# Side-chain replacements in a minibinder against the HscB J domain

The target was the J domain of the co-chaperone protein HscB homolog from Pseudomonas fluorescens.

Target sequence: CHFALFELQPGFRLDLEQLATRYRELARGVHPDRFADASEREQRSALEQSARLNDAYQTLKSPAQRARYLLTI

Starting minibinder: MSEEYKKFPRETREKLFKFLVKAMVKKDGEDAPVDLEEIAKEVGISEEDAEAFKDILEKGSLERLFEVAMEMKRDLQQ

Co-folded model of the target and the binder:
């Protein structure tokens, strides 16, 4: 669930500043630069998690996309 | 939610739900008026049926549109 990734309750109304803060914290932890010397498997995992976080953030950041997401889960 | 909506066959109600969600997303993403006829054609409902949502799509807040769509979703899940 996209809301769970950011430790937020599912709902149409949310605190956008809290969302952005949580995203930045999580994204720093999986940024590809941190894995430059890691194994190929670890680099792929970091890229996948980074993409997953970005997708979830973009969905919840937009009120209309957030609404659409809530209506489809 | 209107009692007229509930009188539609389930298949039509599913299409009306998809119509509302698509229109809601496009309305938020564009400055220009949303082409409801195009969306109705895309999801396979008549323009007459789509017209029933015109006022709420033109005048309703995004949150109100979400509330109506949630009621439709709950109806389809029973």

All structures and binding effects described here were computed and would need experimental confirmation.

## Step 1: L62Q/F66V

With L62Q/F66V, predicted binding came out far weaker than for the starting design, which remained the incumbent. Binder L62 had rested on target F12, P63 and A64, and binder F66 on target F12, A67, L70 and L71. The variant had no reliable pose, perhaps because polar glutamine and short valine covered this nonpolar surface poorly.

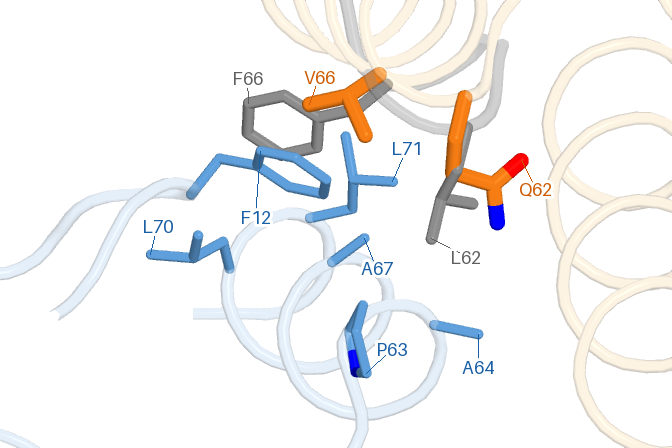
L62Q/F66V on the earlier pose near target F12, P63 and L71, with old side chains gray, new ones orange and target residues blue. Only one of the repeated predictions is pictured each time, with dashes for its possible hydrogen bonds; only those that persist from model to model count as bonds in the text.

## Step 2: M24F/F66W

The M24F/F66W variant's modelled engagement with the target faded sharply. At binder position 24, phenylalanine kept methionine's contact with target A67 and added L71, while binder W66 touched the same residues as F66. These contacts did not explain the loss, although the larger rings may have crowded the interface.

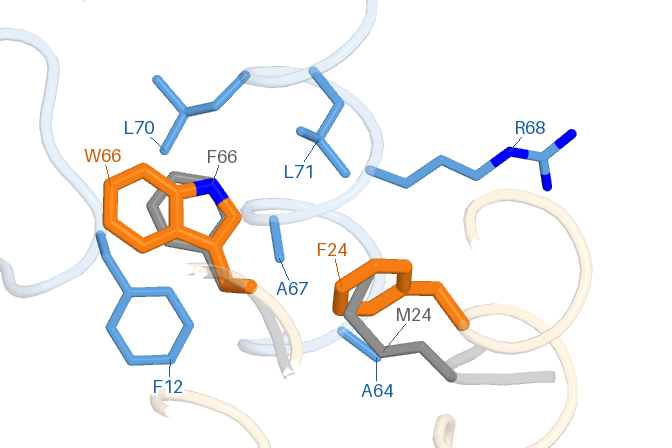
M24F/F66W beside target F12, A67, L70 and L71.

## Step 3: V21I/D28E

V21I/D28E brought a predicted gain in complex formation and became the incumbent. In the binder's second helix, I21 retained valine's contact with target R68 and also reached L71, while E28 lay against target A64 as aspartate had. Binder K73 lost its hydrogen bond to the target L71 backbone. Isoleucine's extra carbon may have improved packing, but neither replacement was tested alone.

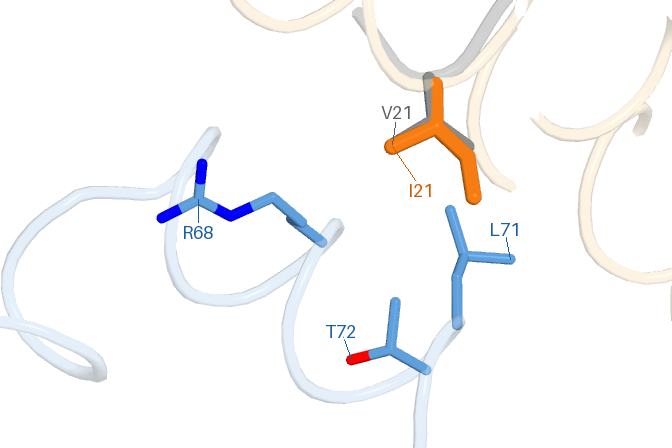
V21I beside target R68, L71 and T72.

## Step 4: M24A/L62G

With M24A/L62G, computed binding was much weaker than for the incumbent. Binder residue 24 moved from target A67 to F12, and G62 only grazed F12, losing P63 and A64. The pose shifted, drawing binder I21 and V25 off target R68. Both deleted side chains had plausibly helped to seat the helices.

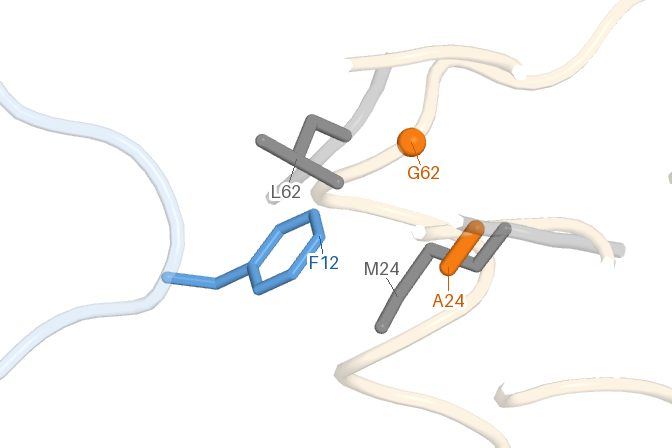
M24A/L62G near target F12, with the old binder laid onto the new pose.

## Step 5: A69L/K73E

The A69L/K73E variant's predicted engagement fell steeply. Binder A69 and K73 had both touched target L71, with the lysine donating hydrogen bonds to the backbone of target L70 and I73. In a different pose, binder L69 met target F12 and binder E73 bonded to the backbone of target F12 and R13. Glutamate cannot normally donate to carbonyls, which, with leucine's bulk, may have disfavored the original arrangement.

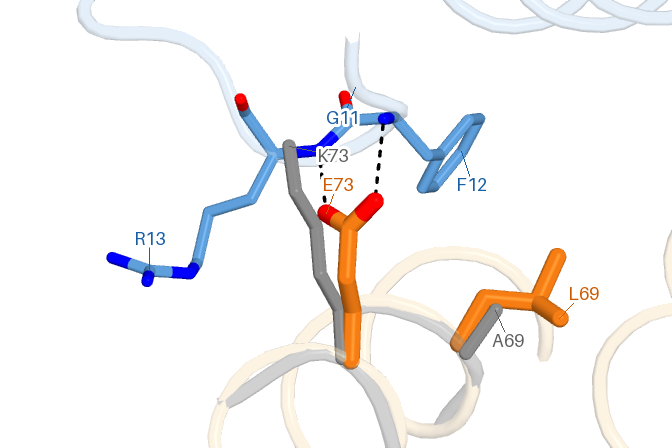
A69L/K73E near target G11, F12 and R13, with the old binder laid onto the new pose.

## Step 6: L62M/E63K

The computed consequence of L62M/E63K was a large loss, with no dependable pose. Binder E63 had touched target F12 and formed a salt bridge with R13, which lysine would be expected to repel. Flexible methionine may also have fitted the L62 site less well.

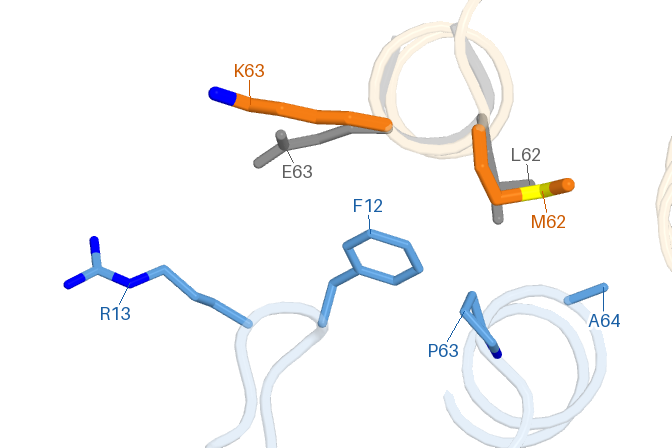
L62M/E63K beside target F12, R13, P63 and A64.

## Step 7: E28Y/F66I

With E28Y/F66I, predicted binding dropped far below the incumbent's, and the binder could not be placed with confidence. Tyrosine introduced a bulky ring where binder E28 had met target A64, while isoleucine removed the ring spanning target F12 to L71. Either could have spoiled the fit.

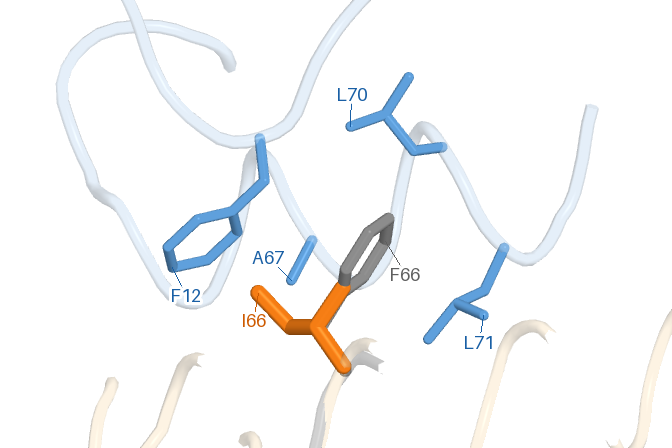
F66I on the earlier pose, beside target F12, A67, L70 and L71.

## Step 8: L62F/M70V

The L62F/M70V variant's modelled engagement weakened greatly, leaving its pose uncertain. Phenylalanine may have been too large for the L62 site by target F12 and P63, and valine too short to replace binder M70 against target L71.

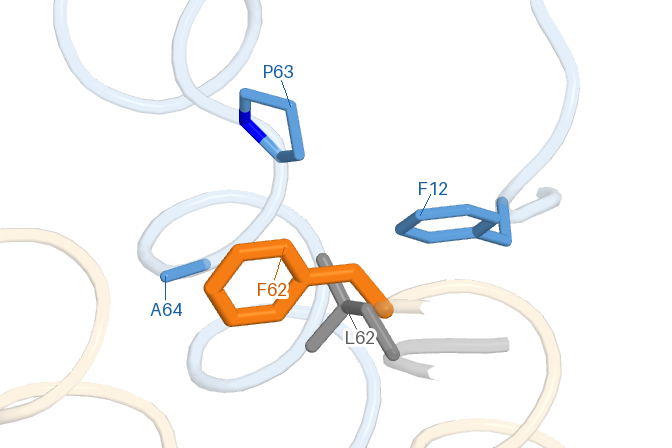
L62F beside target F12, P63 and A64.

## Step 9: E28K/E63A

E28K/E63A produced a large predicted loss in complex formation, and no trustworthy pose emerged. Alanine could not maintain binder E63's salt bridge to target R13, and lysine reversed the charge beside target A64. Removing both acids probably suited a surface bearing R13 and R68 poorly.

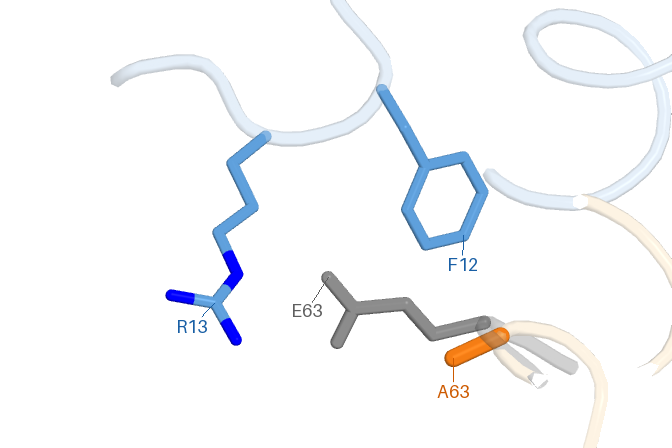
E63A beside target F12 and R13.

## Step 10: L62I/F66L

With L62I/F66L, computed binding came out far weaker, without a settled pose. Both binder positions, which had shared target F12, stayed hydrophobic. Isoleucine only moved a branch, whereas leucine gave up the broad aromatic face of F66, arguably the greater disturbance.

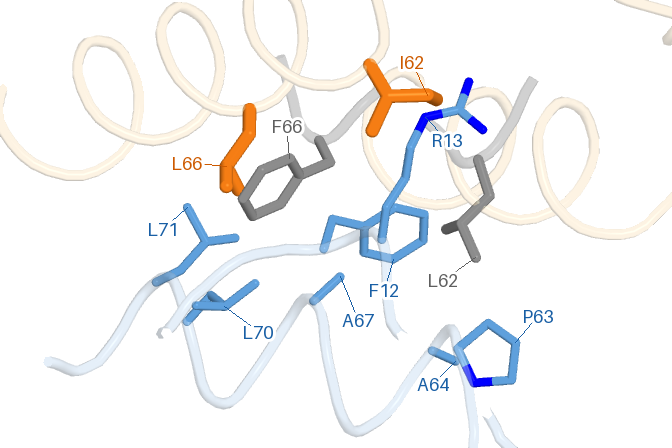
L62I/F66L beside target F12, P63, A67 and L71.

## Step 11: I21F/E63K

The I21F/E63K variant's expected engagement declined severely, and its placement was unresolved. A rigid ring replaced binder I21 against target R68 and L71, and a positive charge again replaced the partner of target R13. Crowding, repulsion or both may have contributed.

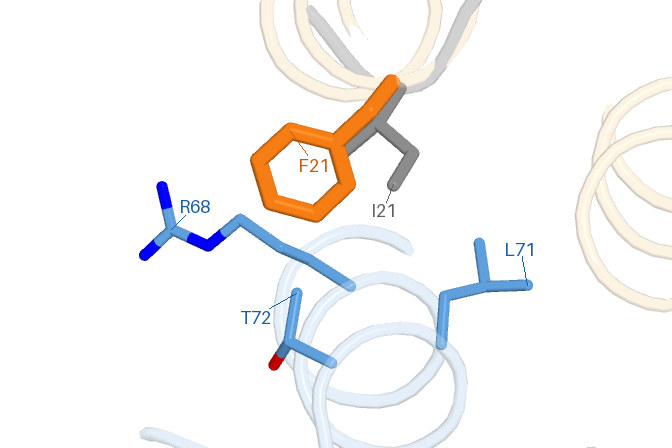
I21F on the earlier pose, beside target R68, L71 and T72.

## Step 12: E63K/F66L

For E63K/F66L, the predicted consequence was a large loss, with no reliable geometry. The pair removed both the salt bridge to target R13 and the ring against target F12, A67, L70 and L71. Each replacement had appeared in a much weaker variant before, though never alone.

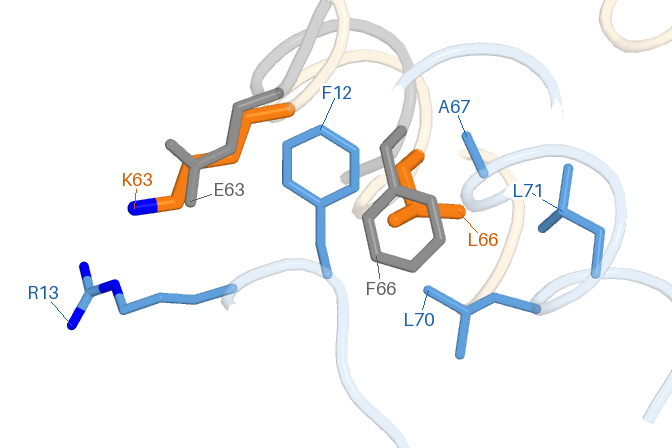
E63K/F66L beside target F12, R13, A67, L70 and L71.

## Step 13: F17G/L62F

With F17G/L62F, modelled binding was far poorer than for the incumbent, and the pose was indeterminate. Glycine removed the binder F17 ring from target L71 and may have loosened the second helix, while phenylalanine again enlarged the residue facing target F12, P63 and A64.

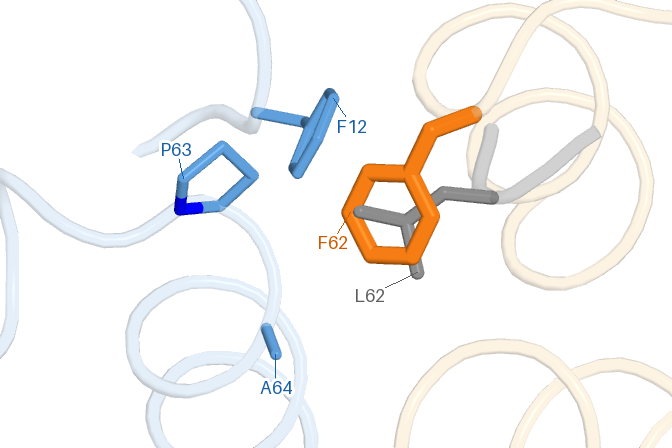
L62F near target F12, P63 and A64.

## Step 14: V25T/A69N

The V25T/A69N variant's computed engagement faded greatly, yielding no credible pose. Binder V25 had leaned on target R68, and binder A69 on target L71. Both replacements put polar groups at these packing sites, where shedding water may have gone uncompensated.

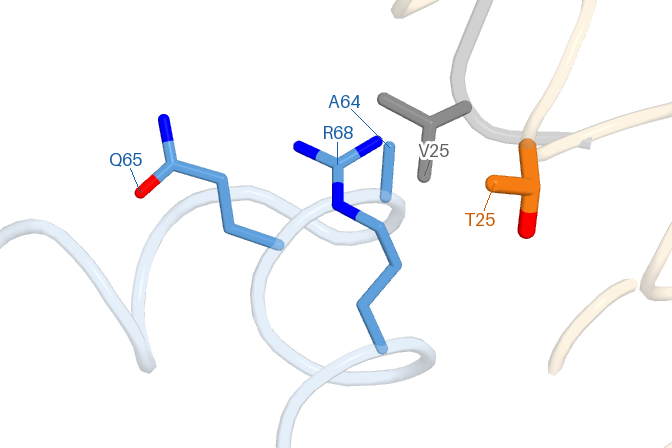
V25T beside target A64, Q65 and R68.

## Step 15: L62Y/E63R

L62Y/E63R led to a large predicted loss, and the binder found no definite position. Tyrosine brought bulk and a hydroxyl to the nonpolar L62 site, and arginine set a like charge opposite target R13, echoing the earlier aromatic and lysine replacements at these positions.

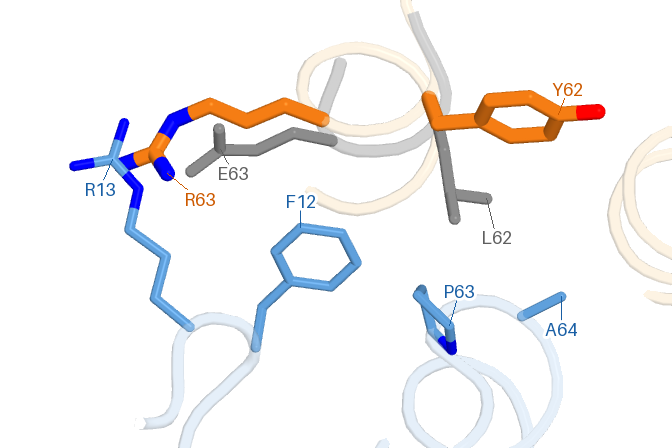
L62Y/E63R on the earlier pose, beside target F12, R13, P63 and A64.

## Step 16: A32P/L62I

With A32P/L62I, predicted binding came out stronger, and the variant became the incumbent. Binder I62 kept leucine's contacts with target F12, P63 and A64, while loop residue 32 made no persistent target contact before or after. Binder E28 newly touched target P63 and hydrogen-bonded to target S62 and the A64 backbone. Proline may have stiffened the nearby loop, or isoleucine adjusted the seating; their effects were not separated. The tolerance of I62 here suggested that F66L had been the main liability in step 10.

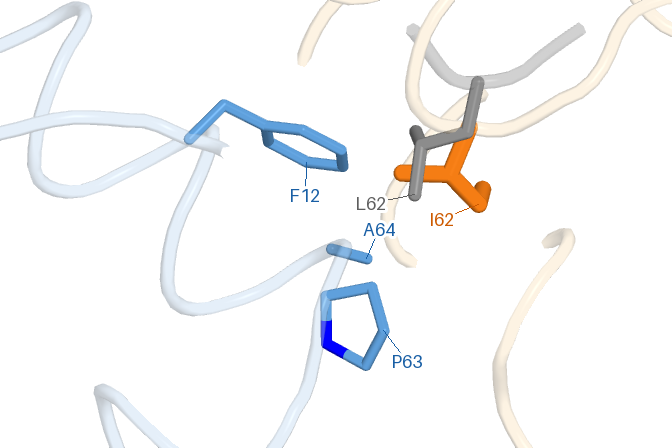
L62I beside target F12, P63 and A64.

## The resulting design

The best design overall carried V21I/D28E/A32P/L62I. It was predicted to bind better than the starting design, through a confidently modelled interface.

Final sequence: MSEEYKKFPRETREKLFKFLIKAMVKKEGEDPPVDLEEIAKEVGISEEDAEAFKDILEKGSIERLFEVAMEMKRDLQQ

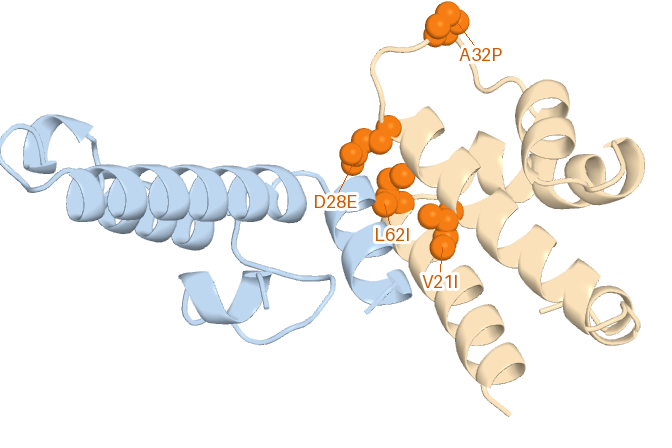
The final complex, with the target pale blue, the binder pale orange and side chains differing from the start as orange spheres.

## What the target wants from a binder

The predictions favored closely fitted hydrophobic packing from the binder's second and fifth helices, although paired replacements left each position's preference an inference. Binder F66 spanned target F12, A67, L70 and L71, and all variants with a smaller or larger residue there fared much worse. Binder position 62 suited leucine or isoleucine against target F12, P63 and A64. Binder F17, I21, M70 and the small A69 surrounded target L71, while binder M24 and V25 supplied nonpolar contact along target A67 and R68.

At the edges, the predictions favored three charged binder residues: E63 to pair with target R13, E28 to accept hydrogen bonds from target S62 and the A64 backbone, and K73 to donate to the backbone near the target's C terminus. Proline was accommodated at binder position 32. The changes to avoid, judging from the paired variants, were losing or reversing those charges, adding aromatic bulk at binder positions 21, 24, 28 or 62, and shrinking the packing residues or making them polar.